# Mutations at the interface of a minibinder with a VapC ribonuclease

The binder covered a compact surface on its target, a VapC toxin family PIN domain ribonuclease from Burkholderiales. There, a loop carrying proline and arginine lay beside a helical stretch, forming a nonpolar patch bordered by positively charged side chains. All structures and changes in binding described here came from a computational model that assessed predicted interfaces, and none was measured.

Target sequence: MTALPAFVIDTNWLLDLWVFDDPHAQPVRAALESGQLRWLATPAMRDEFLRVLGYPAVAKRLQALARTPLAVLAEFESRVEWAPVAPRAPVRCADPDDQCFIDLALQQRATLLSKDKAVLACRKRLQALGIAVQPHWP

Starting binder, 84 residues: QTIFEEAKANLIQLIYLLMFAEENGMPELVKKIEELEDKYYAVAELTEGNGGNGPVSKEDIDKLKKKTLEVIKEVLEEYQRQLQ

Backbone model:
Amino acid sequence: MTALPAFVIDTNWLLDLWVFDDPHAQPVRAALESGQLRWLATPAMRDEFLRVLGYPAVAKRLQALARTPLAVLAEFESRVEWAPVAPRAPVRCADPDDQCFIDLALQQRATLLSKDKAVLACRKRLQALGIAVQPHWP
Amino acid sequence: QTIFEEAKANLIQLIYLLMFAEENGMPELVKKIEELEDKYYAVAELTEGNGGNGPVSKEDIDKLKKKTLEVIKEVLEEYQRQLQ
């Protein structure tokens, strides 16, 4: 009997998934749609995602796709498993905007999906604490 | 315990110590902690697939553990100095 794997996914990866339709994101989309992963996030991470959807370059892309920020947010809310804000991890990310993803992944014992260089610089320390950091779906 | 398990335990301790040293403005000690982390990562890599012991001797890991204790003491002493 195997529990579904739990993932924390950073904001830029979610943009690749739902806004830019980057081909590297397709396996994660498929896994979410088929129920093959648990995706964990906090309400603050949802709020950040909504804020990022309003940035000019992102909004322009959404208009070109005939999508609204509200429709993308509904997709987010329909697939996310809500988690509480996590305490600060003993691993500091050089980019403070990404610290919350590390904190949540450690508290929840989840795999962190991120391609960000600052997060990847923490990979060995997170692995020593038992947390995998992966730039792509395994 | 195996040498691999000892290296991992010390890595975890150094991760917490590093955060403390960074938060309290100890840049020279941060470098020492990072250097020790690198040595423990190398030990862990060498021993992981070899029954947990591999080509690393008990003497080698004990030398690293002694250095780890010395750095912990240096961090605590520097913190005490800062409080004065």

The target's loop contributed R88, P90, V91 and R92, and its helical stretch K124, R125, A128 and L129. Helix 1 of the binder lay across the nonpolar patch, while helix 2 met K124 and R125. Each candidate carried one binder mutation and was compared with the working design, the best design up to that point.

## Candidate 1: Y41F

Y41, in binder helix 2, rested against target K124 and hydrogen-bonded to the backbone of K124 and R125. Y41F sharply worsened predicted affinity. The mutation removed only the hydroxyl group, but the variant could not be placed reliably on the target, leaving the cause of the loss uncertain.

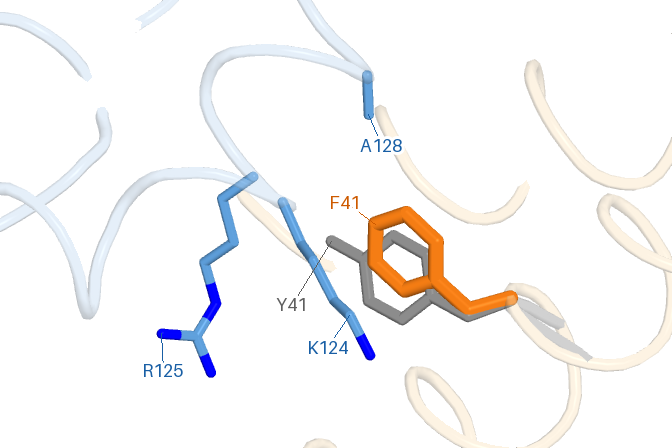
Y41F laid onto the earlier design's pose, with the old side chain in gray, the new one in orange and target residues K124, R125 and A128 in blue. Here and below, any dashes link polar atoms that lie close in one sampled model; only those that persist from model to model count as bonds in the text.

## Candidate 2: M19E

M19, in binder helix 1, lay against P90 in the target loop. When M19E was introduced, the modelled complex was much weaker. No dependable binding geometry emerged. A proline ring offers nothing to compensate a carboxylate for lost water, so glutamate probably suited this spot poorly despite the nearby arginines.

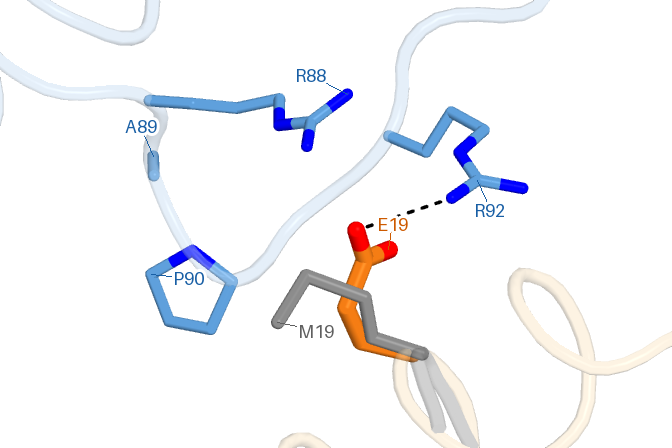
M19E beside target residues R88, A89, P90 and R92.

## Candidate 3: K8L

K8, in binder helix 1, only grazed target A128. With K8L in place, predicted binding was weaker than for the working design. The position of the variant was uncertain, and the marginal contact made by the original lysine did not explain the loss.

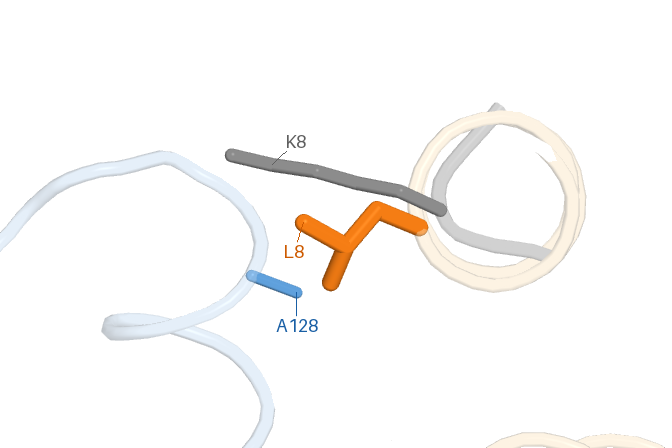
K8L near target residue A128.

## Candidate 4: Y41E

Glutamate replaced binder Y41, which had leaned on target K124 and bonded to the backbone of K124 and R125. As a result of Y41E, computed affinity decreased greatly. The model gave no trustworthy arrangement of the complex. A negative charge near these basic residues was apparently no substitute for a broad aromatic ring.

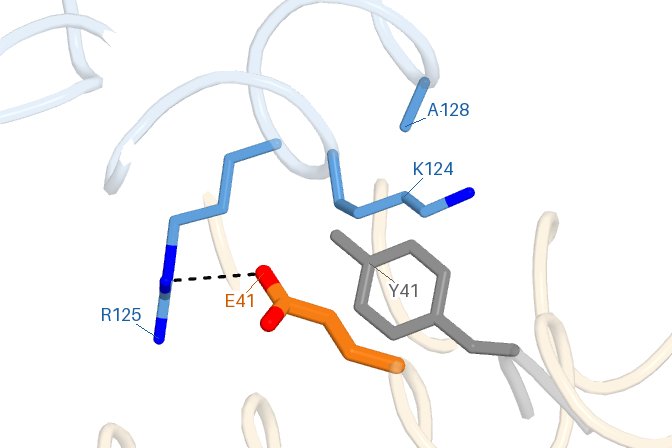
Y41E with target residues K124, R125 and A128.

## Candidate 5: E37Y

E37, in binder helix 2, formed a salt bridge with target R125. The predicted interaction of the E37Y variant lost considerable strength against the working design. Its contacts could not be assigned with confidence. Tyrosine is bulky and neutral, and the loss of the charge pair with arginine was a likely cause.

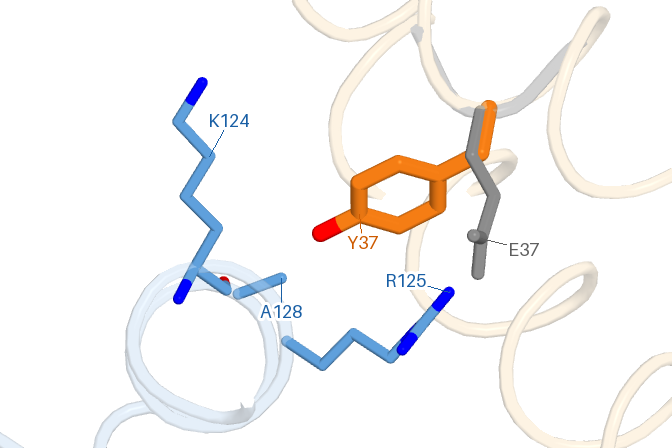
E37Y laid onto the earlier design's pose, with target residues K124, R125 and A128.

## Candidate 6: Y16F

Y16, in binder helix 1, sat against target P90. Predicted affinity for the target worsened with Y16F, and no reliable pose was found. Because phenylalanine keeps the ring, the result suggested a role for the hydroxyl, although the tyrosine's contacts showed no hydrogen bond to the target that would account for it.

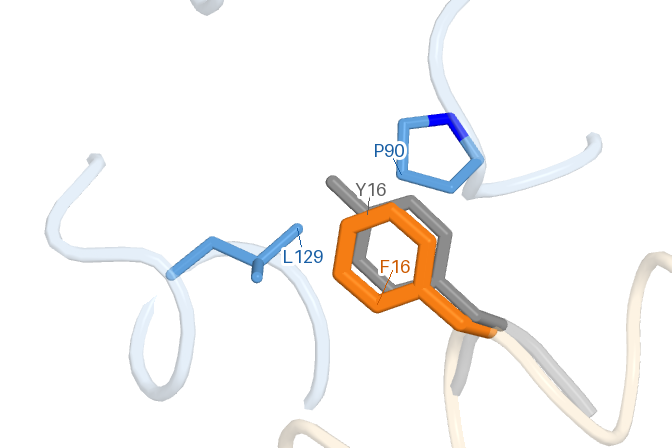
Y16F beside target residues P90 and L129.

## Candidate 7: E37D

Aspartate replaced binder E37, the salt-bridge partner of target R125, keeping the charge on a side chain one methylene shorter. When E37D was introduced, the predicted complex was far weaker. The binder had no well-defined placement. Charge alone seemed insufficient, perhaps because the carboxylate needed the length of glutamate to reach the arginine.

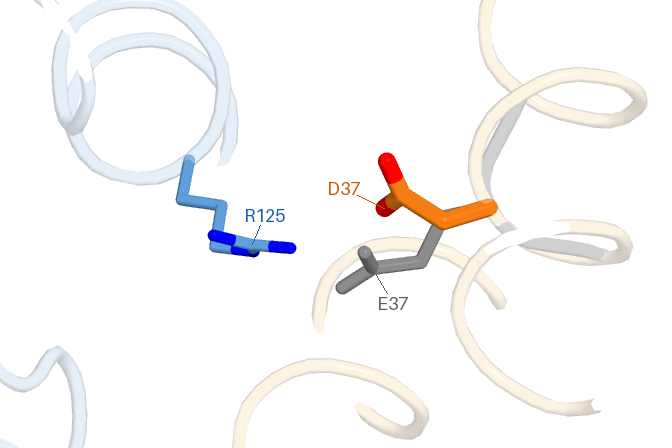
E37D laid onto the earlier design's pose, with target residue R125.

## Candidate 8: M19A

Binder M19, in contact with target P90, was shortened to alanine. With M19A in place, predicted binding was stronger than for the working design, and the mutation was carried forward. A19 still touched P90. A methyl group plausibly supplied the nonpolar contact without having to fit a long, flexible chain against the loop, and without the charge that glutamate had brought.

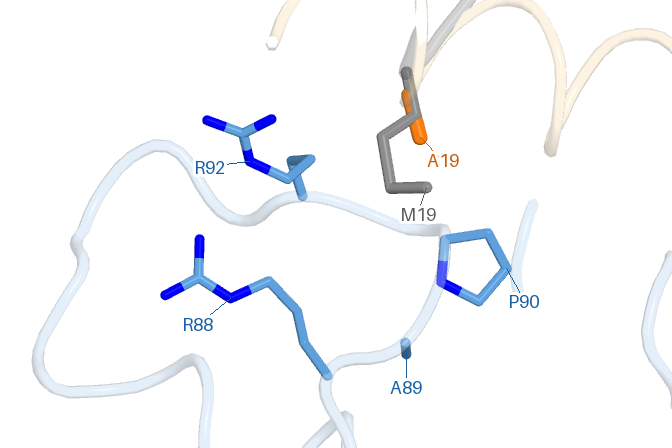
M19A beside target residues R88, A89, P90 and R92.

## Candidate 9: E37D with M19A present

Binder E37, which paired with target R125, was changed to aspartate in the design now carrying A19. As a result of E37D, expected affinity decreased steeply. Again the complex could not be modelled with confidence, suggesting that the change in helix 1 had not eased the need for a longer acid in helix 2.

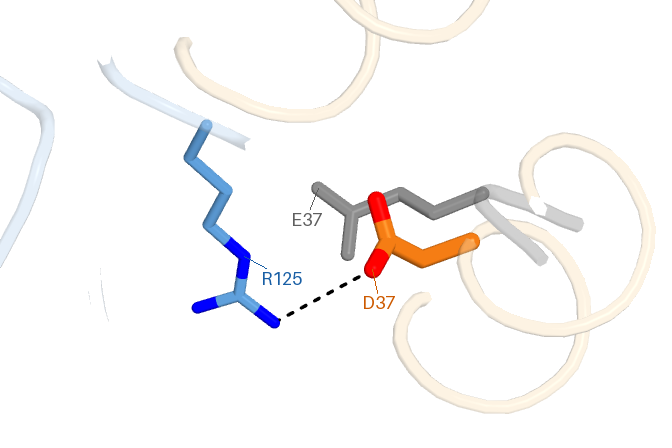
E37D near target residue R125.

## Candidate 10: Y41F with M19A present

Binder Y41 still contacted target K124 and hydrogen-bonded to the backbone of K124 and R125. The predicted consequence of Y41F for complex formation was a gain, and it joined M19A in the working design.

F41 gave up the hydrogen bonds and lay against both K124 and R125. Lysine and arginine have long hydrocarbon segments that an aromatic ring can cover, which may have made the hydroxyl dispensable here. The same mutation had caused a large predicted loss alongside M19, so its effect depended on position 19, in a way the contacts did not explain.

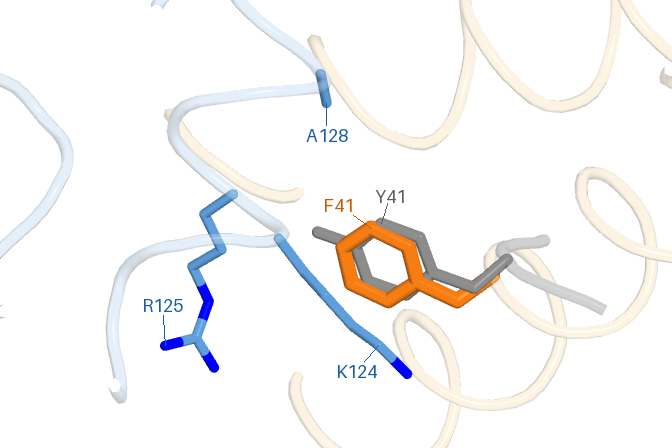
Y41F with target residues K124, R125 and A128.

## Candidate 11: E37D with M19A and Y41F present

Binder E37, still bridged to target R125, was replaced by aspartate, now with F41 a helical turn away. The modelled interaction of this variant lost much of its strength against the working design. No credible pose resulted. The same loss in three backgrounds supported the inference that reach mattered at this position.

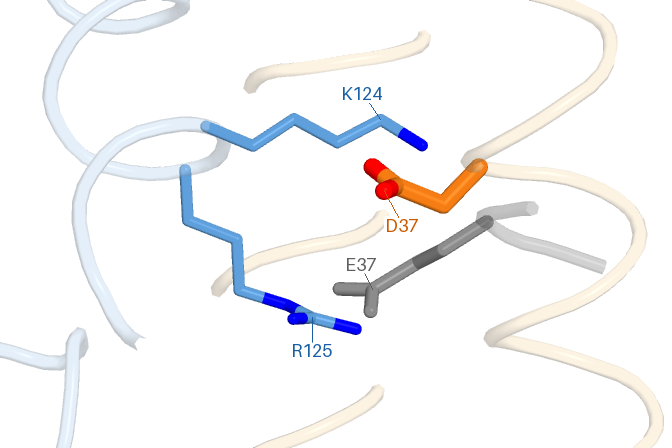
E37D with target residues K124 and R125.

## Candidate 12: E34H

E34, in binder helix 2, made only glancing contact with target R125. E34H markedly worsened computed affinity, even though H34 formed a hydrogen bond to R125. Glutamate may have attracted the arginine without close contact, and a hydrogen bond from a mostly neutral histidine may not have repaid the loss of that charge.

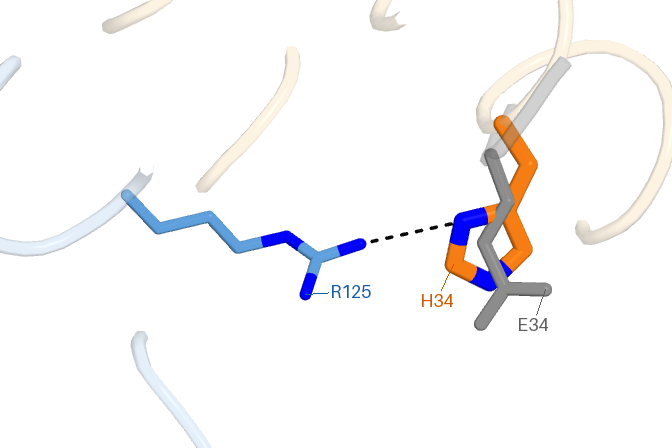
E34H near target residue R125.

## Candidate 13: Y16S

Serine replaced binder Y16, which had rested on target P90. When Y16S was introduced, the modelled complex was much weaker. S16 scarcely reached the proline. Aromatic rings often stack well against proline, and losing that surface probably contributed, although the earlier Y16F result indicated that a ring alone might not suffice.

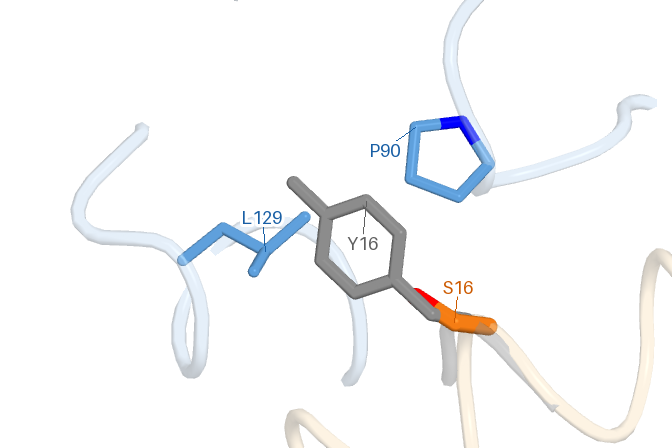
Y16S beside target residues P90 and L129.

## Candidate 14: F41L

Binder F41 lay across target K124 and R125. With F41L in place, predicted binding was far weaker than for the working design. L41 kept the contact with K124 but lost that with R125, and the binder shifted on the target. The smaller, branched side chain seemed unable to span both residues.

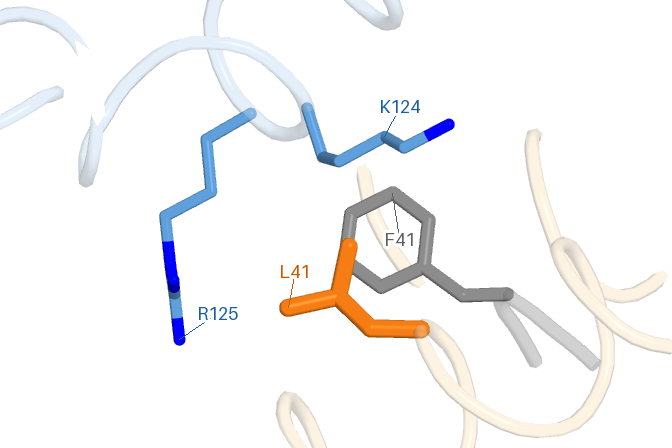
F41L with target residues K124 and R125.

## Candidate 15: F41M

Methionine took the place of binder F41, the ring in contact with target K124 and R125. As a result of F41M, predicted affinity decreased sharply. M41 touched both residues, and binder I12 gained a contact with target A128, so the contacts did not account for the loss. Together with F41L, the result suggested that a flat, rigid ring mattered more than nonpolar character alone.

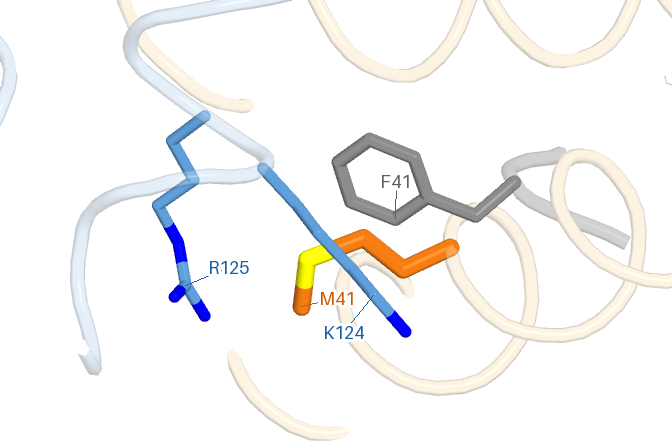
F41M with target residues K124 and R125.

## Candidate 16: E23D

In the working design, E23 of binder helix 1 lay against target R92 and formed a salt bridge with it. The computed effect of E23D on complex formation was a gain, and the mutation was kept alongside M19A and Y41F.

D23 retained the salt bridge without the additional packing. The shorter acid may have held the charge pair with less flexibility to give up on binding. The same substitution had been costly at position 37, so the preferred length appeared to depend on the geometry of each salt bridge.

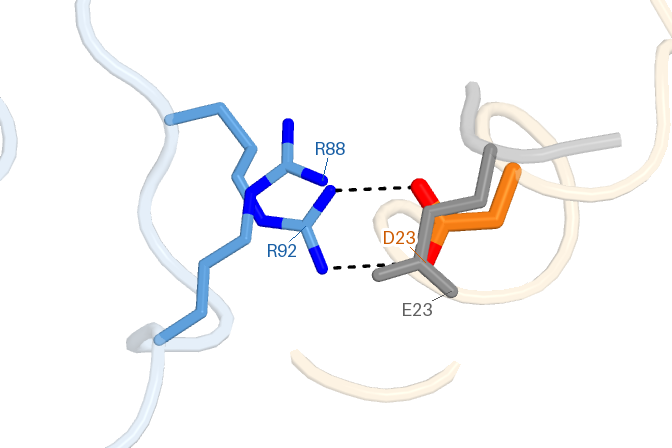
E23D beside target residues R88 and R92.

## Candidate 17: K8M

Binder K8, which just brushed target A128, was changed to methionine. The predicted interaction of the K8M variant kept about the strength of the working design, and the mutation was not adopted. M8 settled against A128, as did binder L11. The added contacts brought no clear benefit, and with K8L this suggested that a nonpolar residue had little to offer here.

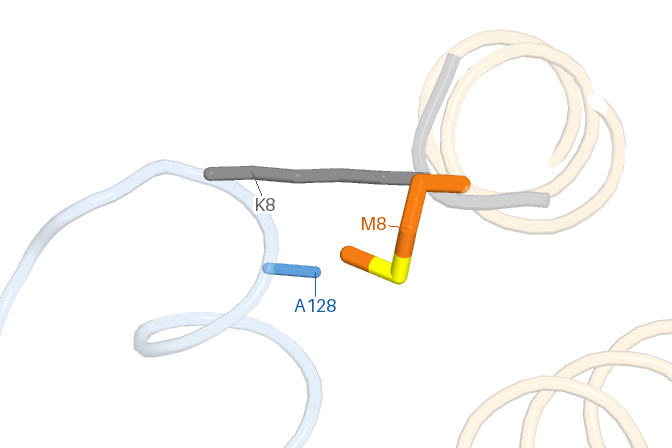
K8M near target residue A128.

## Candidate 18: I15Q

I15, in binder helix 1, touched target P90, R125 and L129, linking the loop and helical parts of the site. Predicted affinity worsened greatly with I15Q. The binder adopted a different pose, in which Q15 hydrogen-bonded to the backbone of target R92 and contacted target A121. A polar amide probably could not stand in for isoleucine in the nonpolar center of the original interface.

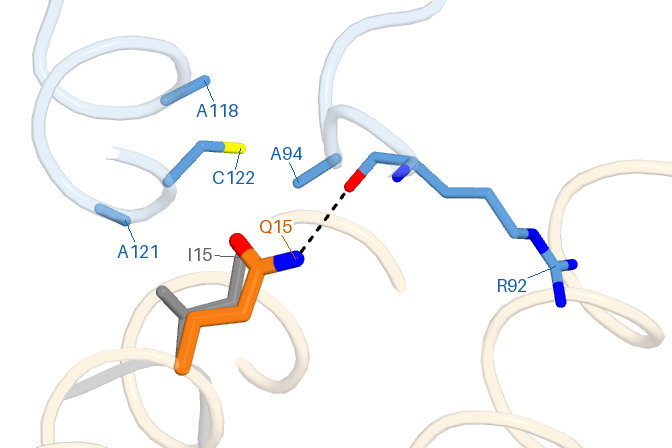
I15Q with the old binder laid onto the new pose, showing target residues R92, A94, A118, A121 and C122.

## Candidate 19: I15E

Glutamate replaced binder I15, which had sat among target P90, R125 and L129. When I15E was introduced, the modelled complex was far weaker. The variant could not be positioned reliably. As with glutamine, the likely difficulty was a polar group in a largely nonpolar setting, which the nearby charge of R125 apparently did not offset.

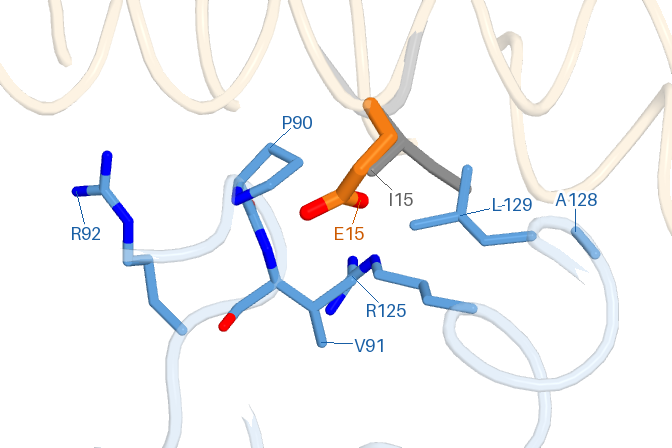
I15E laid onto the earlier design's pose, with target residues P90, V91, R92, R125, A128 and L129.

## The design carrying M19A, E23D and Y41F

The best design overall combined M19A, E23D and Y41F. Its predicted binding was far stronger than that of the starting binder, and its interface was modelled with confidence.

Final sequence: QTIFEEAKANLIQLIYLLAFAEDNGMPELVKKIEELEDKYFAVAELTEGNGGNGPVSKEDIDKLKKKTLEVIKEVLEEYQRQLQ

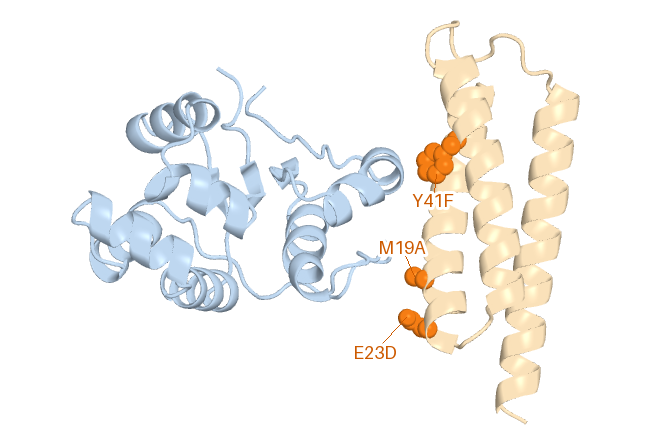
The whole final complex, with the target in pale blue, the binder in pale orange and the side chains that differ from the start as orange spheres.

## What the predictions favored

The predictions favored a nonpolar face on binder helix 1, with I12 against target L129, I15 among P90, R125 and L129, and both Y16 and A19 against P90. Tyrosine was preferred to phenylalanine or serine at position 16, and the small alanine to methionine at position 19. I12 was never varied. On helix 2, position 41 called for an aromatic ring against target K124 and R125, with phenylalanine surpassing tyrosine only once A19 was present.

Around this center, the model favored acids matched in length to the target's arginines: aspartate at binder position 23 for R92, and glutamate at position 37 for R125, with E34 retained nearby. The changes to avoid were polar residues at position 15, glutamate at 19, histidine at 34, a shorter or neutral side chain at 37, and loss of the ring at 16 or 41. Nonpolar replacements at position 8 offered no predicted gain, and new hydrogen bonds did not make up for the loss of central packing or complementary charge.